Nanobody replacements at the surface of an acetolactate synthase small subunit

A leucine on a β-strand, offering both its backbone and its greasy side chain, marks this site on the acetolactate synthase small subunit from Lactobacillales. Every structure and binding verdict here comes from computation, with no experiment behind it.

Target sequence: MLRLIQTKVVNKPGVLNRITQVILKPQYNIDTLTLTGTEDYDVSMITVGISFQNLAEAELLTKQLEKQVDVISATDITEKRFGKY

Starting nanobody: QVQLQESGGGLVQAGGSLRLSCAASGRIRPNMNMGWYRQAPGKEREFVATIFSPDLKKYADSVKGRFTISRDNAKNTVYLQMNSLKPEDTAVYYCAASVDVAITISSVTMRNVYWGQGTQVTVSS

Numbering runs sequentially along each chain, not by an antibody scheme. The leucine is target Leu35, and the binder's CDR3 loop pairs with its strand. CDR2 meets the helix bearing target Leu16 and Thr20, while CDR1 reaches target Asn11 and Tyr41. All replacements are in the binder and are made on the parent, the best design so far.

Q: Is I103F with R111L a neutral change for binding?

A: No, it is predicted to be very detrimental. In the parent's CDR3, Ile103 shares a backbone hydrogen bond with target Leu33 and rests against it, while Arg111 has no lasting contact. The mutant cannot be placed reliably, and neither replacement can be blamed alone.

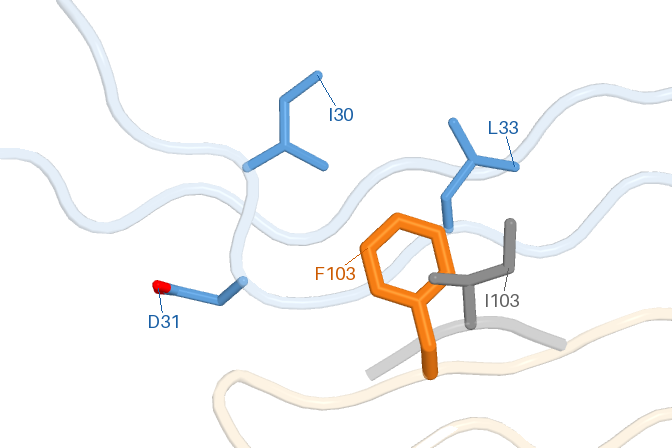
I103F, with the old side chain gray, the new one orange, and target Ile30, Asp31 and Leu33 blue. Each close-up shows one of several predicted models, with close polar atoms joined by dashes; the description keeps to bonds found in a majority of the models.

Q: How does S53Y change affinity for the target?

A: It sharply lowers predicted affinity. CDR2's Ser53 touches target Leu16 and hydrogen-bonds to target Thr20. The mutant has no dependable pose, perhaps because a tyrosine ring is too large to sit so near the helix.

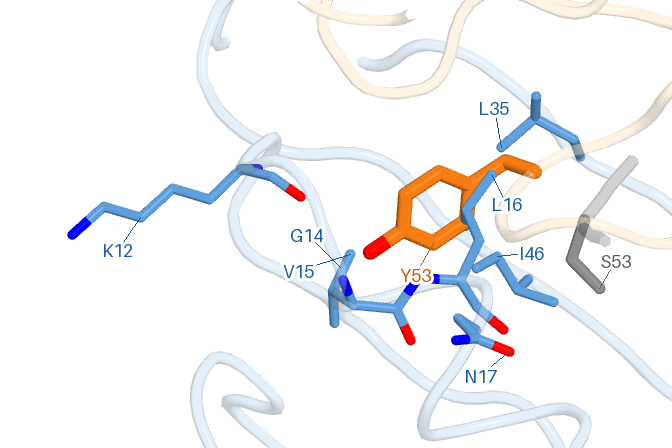
S53Y laid onto the parent's pose, near target Leu16, Asn17 and Leu35.

Q: Quick check on D100S with V101A: gain, loss, or wash?

A: A large predicted loss. In CDR3, Asp100 hydrogen-bonds to the backbone of target Gly37, and Val101 pairs with and leans on target Leu35. Trimming both may loosen the strand pairing, but the mutant's placement is too uncertain to tell.

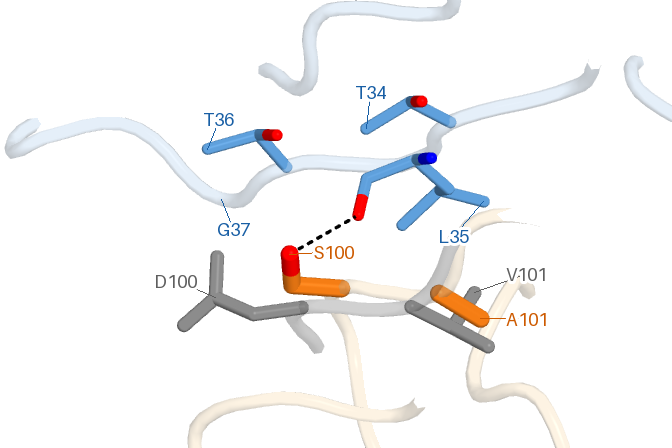
D100S and V101A beside target Thr34 through Gly37.

Q: Is P30M neutral as far as binding goes?

A: No, it is computed to be strongly detrimental. CDR1's Pro30 nestles against target Asn11 and Lys12. With methionine, no trustworthy complex emerges, and the contacts do not explain why.

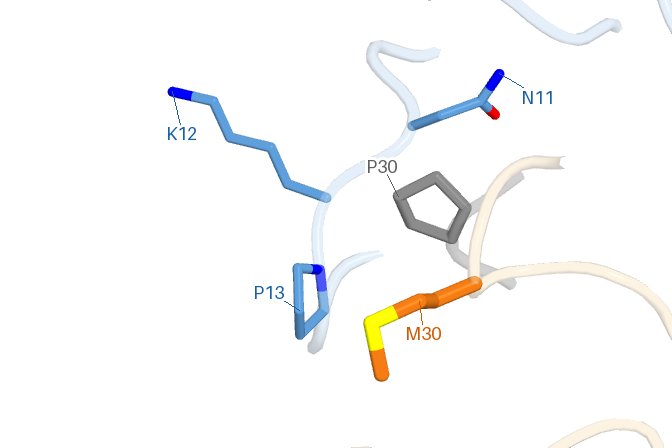
P30M overlaid on the parent's pose, with target Asn11, Lys12 and Pro13.

Q: What does F52L with R111E do to affinity?

A: Modelled affinity falls steeply. CDR2's Phe52 spans target Leu16, Thr20, Leu33, Leu35 and Ile46, whereas leucine reaches only Leu33. Binder Ser53 picks up target Asn17, and binder position 111 still has no regular partner. Poorer coverage of the hydrophobic patch is a likely cause, though the charge reversal may contribute.

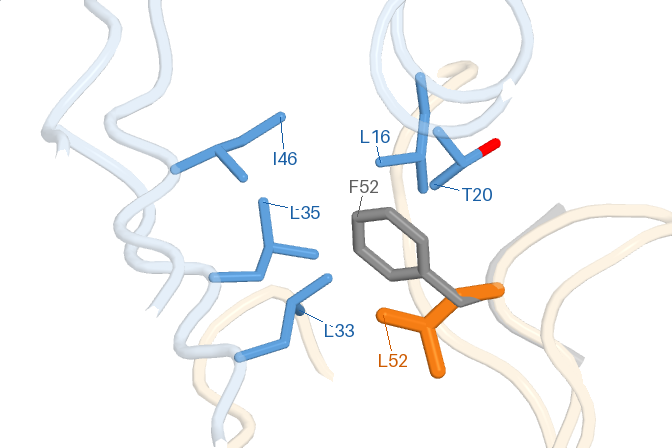
F52L among target Leu16, Thr20, Leu33, Leu35 and Ile46.

Q: P54E: gain, loss, or wash?

A: A predicted gain, and this mutant becomes the parent. CDR2's Pro54 rests on target Asn17. Glu54 keeps that contact and adds a hydrogen bond through its own backbone, while binder Ser53 also settles against Asn17. Proline lacks a backbone NH, so restoring one may matter more than adding a charge.

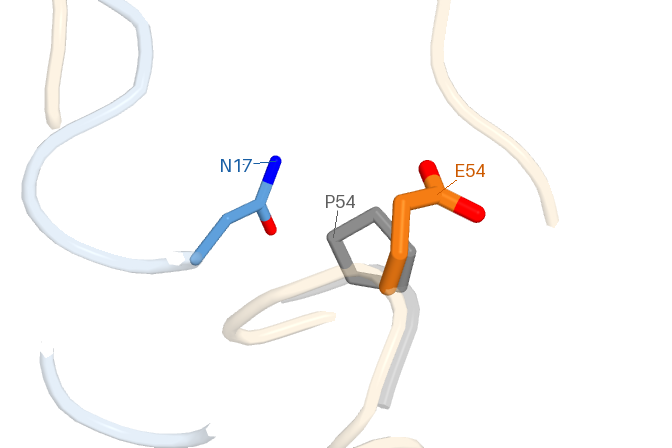
P54E next to target Asn17.

Q: Is N31V with D55G a neutral change?

A: No, predicted binding is far worse. CDR1's Asn31 hydrogen-bonds to target Asn11 and touches target Leu16, while CDR2's Asp55 only skims the helix. A valine side chain cannot make that bond, but without a reliable pose the two effects remain unresolved.

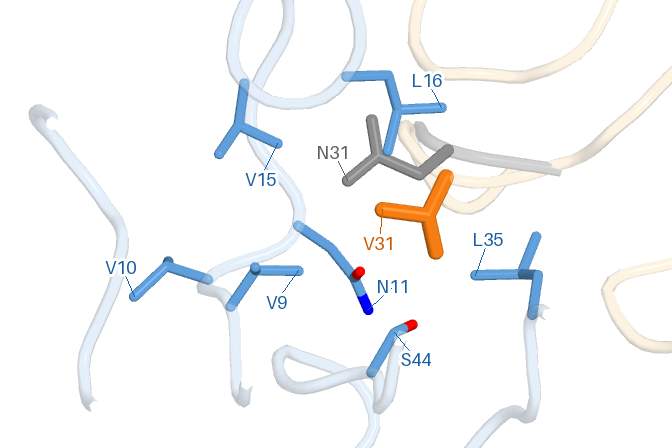
N31V laid onto the parent's pose, near target Val10, Asn11 and Leu16.

Q: How does I28W with R29Q change affinity?

A: It is expected to lower it greatly. In the parent's CDR1, Ile28 and Arg29 both hydrogen-bond through their backbones to target Tyr41. Arg29 also lies against that tyrosine and bonds to the backbone of target Thr38. The mutant finds no convincing pose, possibly because the pair disturbs this arrangement.

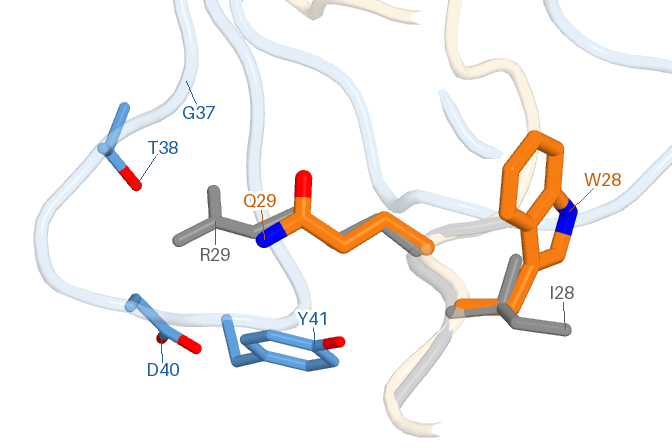
I28W and R29Q overlaid on the parent's pose, near target Thr38, Asp40 and Tyr41.

Q: Quick check on D100N: gain, loss, or wash?

A: A predicted wash, so the parent stays. In this parent, CDR3's Asp100 only grazes target Leu35, Thr36 and Gly37, and asparagine does likewise. The negative charge appears dispensable.

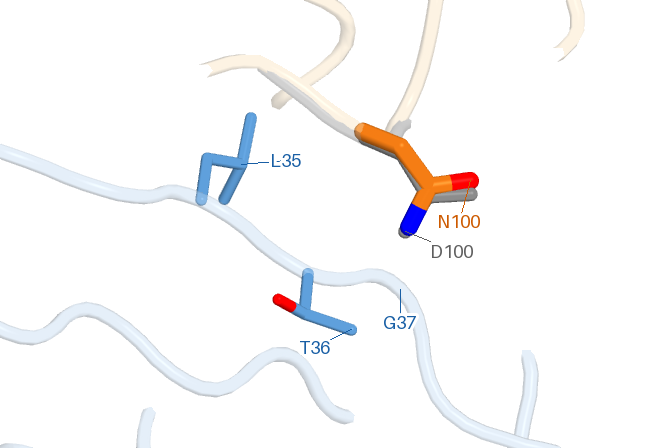
D100N alongside target Leu35, Thr36 and Gly37.

Q: Is N33V neutral for binding?

A: No, it is predicted to be beneficial, and the mutant becomes the parent. This CDR1 position just brushes target Leu35 before and after, and binder Val101 stops packing against that leucine. Valine may suit the nonpolar surroundings, but the contacts offer no clear explanation.

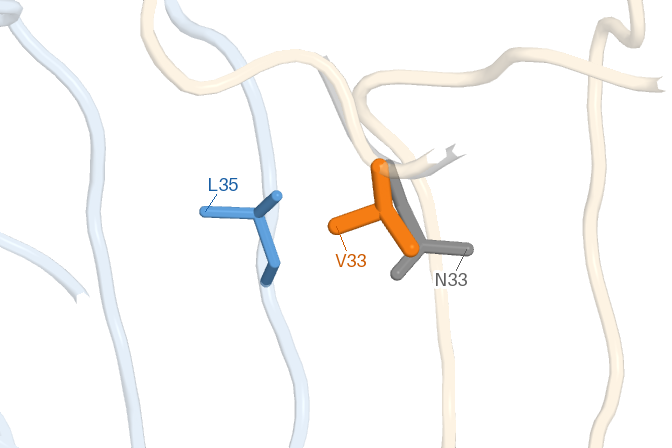
N33V near target Leu35.

Q: How does R29F with F52D affect affinity?

A: Computed affinity drops sharply, with no credible pose. Binder Arg29 lies on target Tyr41 in the parent, and binder Phe52 covers the leucine-rich patch. Burying aspartate among leucines should be costly, although its effect is not separated from that of R29F.

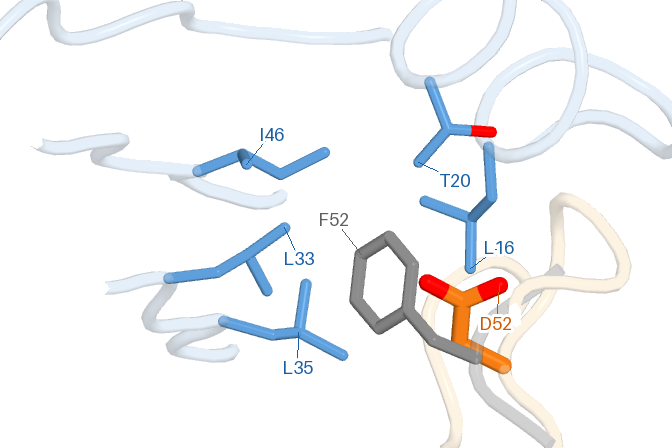
F52D laid onto the parent's pose, among target Leu16, Thr20, Leu33 and Leu35.

Q: R29S with V101A: gain, loss, or wash?

A: A predicted loss. Binder Ser29 hardly reaches target Tyr41, which arginine lies against, while binder Ala101 keeps the backbone bond to target Leu35. That leucine gains contact with binder Val33 but loses binder Phe52. Either shortened side chain could be responsible.

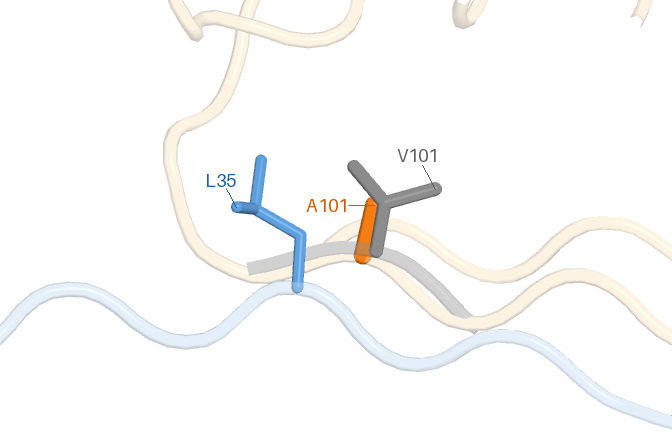
V101A beside target Leu35.

Q: Is P30W with V101H a neutral change?

A: No, it is modelled as detrimental. Binder Trp30 keeps proline's contacts with target Asn11, Lys12 and Pro13 and adds a backbone hydrogen bond to Asn11, while binder His101 still pairs with target Leu35. However, binder Asn31 rearranges its hydrogen bonds, and binder Ile103 loses its packing on target Leu33. The larger residues may fit at their neighbours' expense.

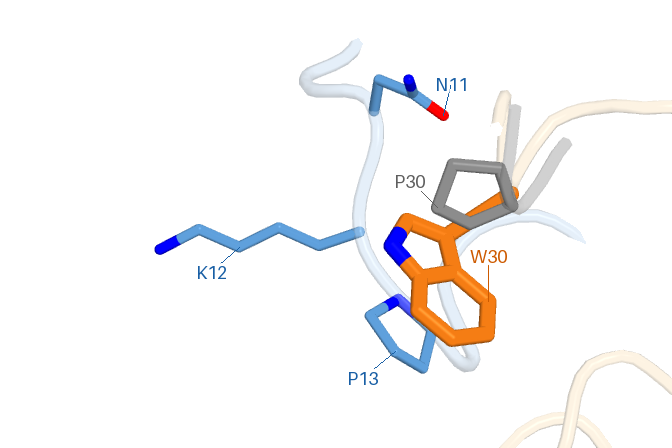
P30W against target Asn11, Lys12 and Pro13.

Q: How does P30Q change affinity?

A: Predicted affinity is about the same, and the parent is kept. Glutamine lies against target Asn11, Lys12 and Pro13 just as proline does, so this parent's CDR1 does not seem to need the ring.

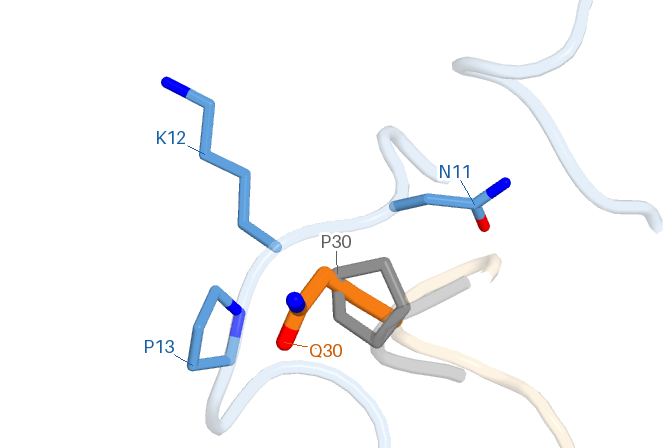
P30Q with target Asn11, Lys12 and Pro13.

Q: Quick check on A102T with I105R: gain, loss, or wash?

A: A computed gain, and both replacements enter the parent. CDR3's Ala102 and Ile105 make only glancing contacts. In their place, Thr102 hydrogen-bonds to target Thr34 and Arg105 forms a salt bridge with target Asp31, although binder Ile103 loses its packing on target Leu33. Matching the strand's polar side chains plausibly helps, with the credit going to the pair.

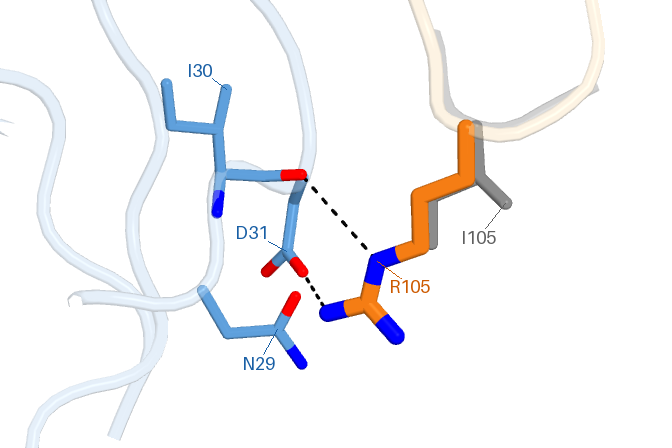
I105R near target Asn29, Ile30 and Asp31.

Q: Is T102R neutral as far as binding goes?

A: Yes, it is predicted to be about neutral, so threonine stays. Binder Arg102 gives up the hydrogen bond to target Thr34 and merely skirts the strand, while binder Phe52 gains contact with target Ile46. The bond may be worth little, or the new packing may offset its loss.

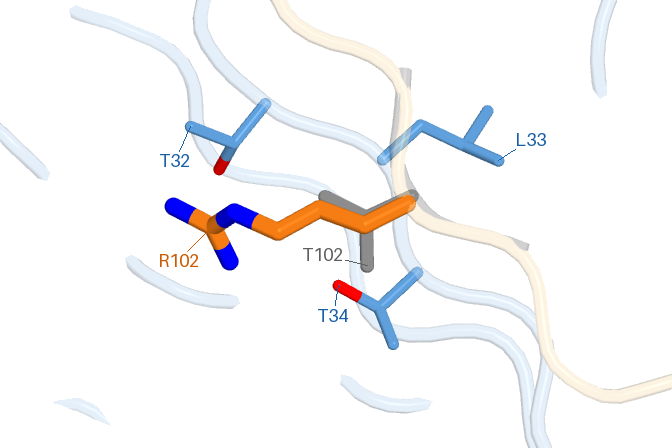
T102R beside target Thr32, Leu33 and Thr34.

Q: What does F52G do to affinity?

A: It greatly lowers predicted affinity. Glycine keeps none of the ring's contacts with target Leu16, Thr20, Leu33 and Leu35. Binder Pro30 also leaves its target loop, and binder Glu54 finds the backbones of target Gly14 and Leu16, suggesting a shifted pose. This single replacement points to Phe52 as an anchor.

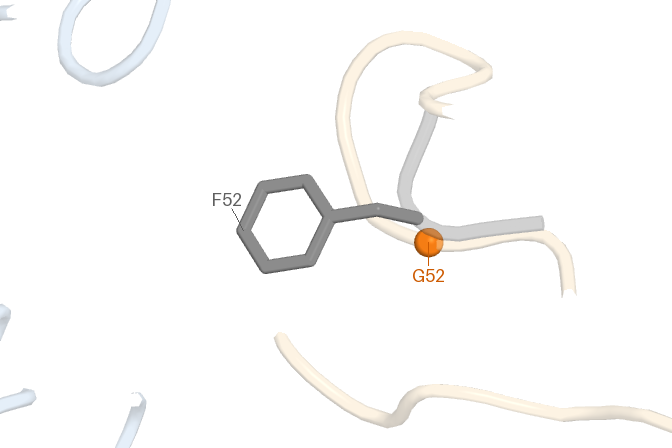
F52G with the parent laid onto the mutant's pose and no target residue close enough to draw.

The best design overall carries N33V, P54E, A102T and I105R. Its predicted binding is far better than the start's, and its interface is modelled with confidence.

Final nanobody: QVQLQESGGGLVQAGGSLRLSCAASGRIRPNMVMGWYRQAPGKEREFVATIFSEDLKKYADSVKGRFTISRDNAKNTVYLQMNSLKPEDTAVYYCAASVDVTITRSSVTMRNVYWGQGTQVTVSS

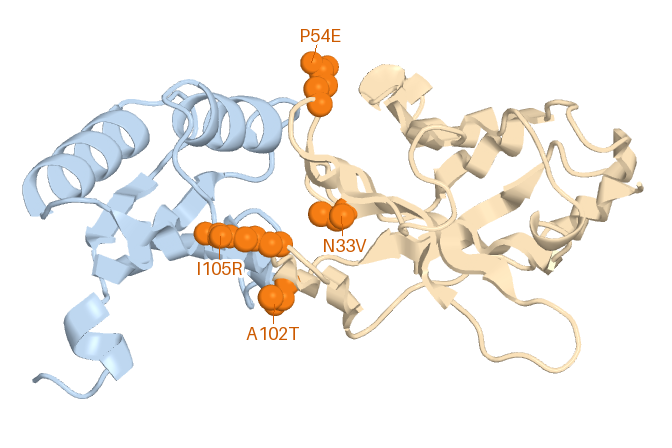
The final complex, with the target pale blue, the binder pale orange, and side chains that differ from the start as orange spheres.

Against this target, the predictions favor a large hydrophobic side chain at binder position 52, where phenylalanine covers target Leu16, Leu33 and Leu35. Beside it, they prefer a small Ser53 bonded to target Thr20, and glutamate over proline at 54, with its backbone bonded to target Asn17. CDR3 is best kept paired with the target strand through the backbones of Val99, Val101 and Ile103, with Thr102 and Arg105 together facing target Thr34 and Asp31. In CDR1, the favored pattern keeps Arg29 on target Tyr41 and Asn31 on target Asn11, with valine at 33.

Glutamine at binder position 30, asparagine at 100 and arginine at 102 appear tolerated. The predictions argue against shrinking Phe52, crowding position 53 with a ring or placing methionine at 30. From paired replacements only, they also advise caution over a charge at 52 and over changing Arg29, Asn31, Val101 or Ile103.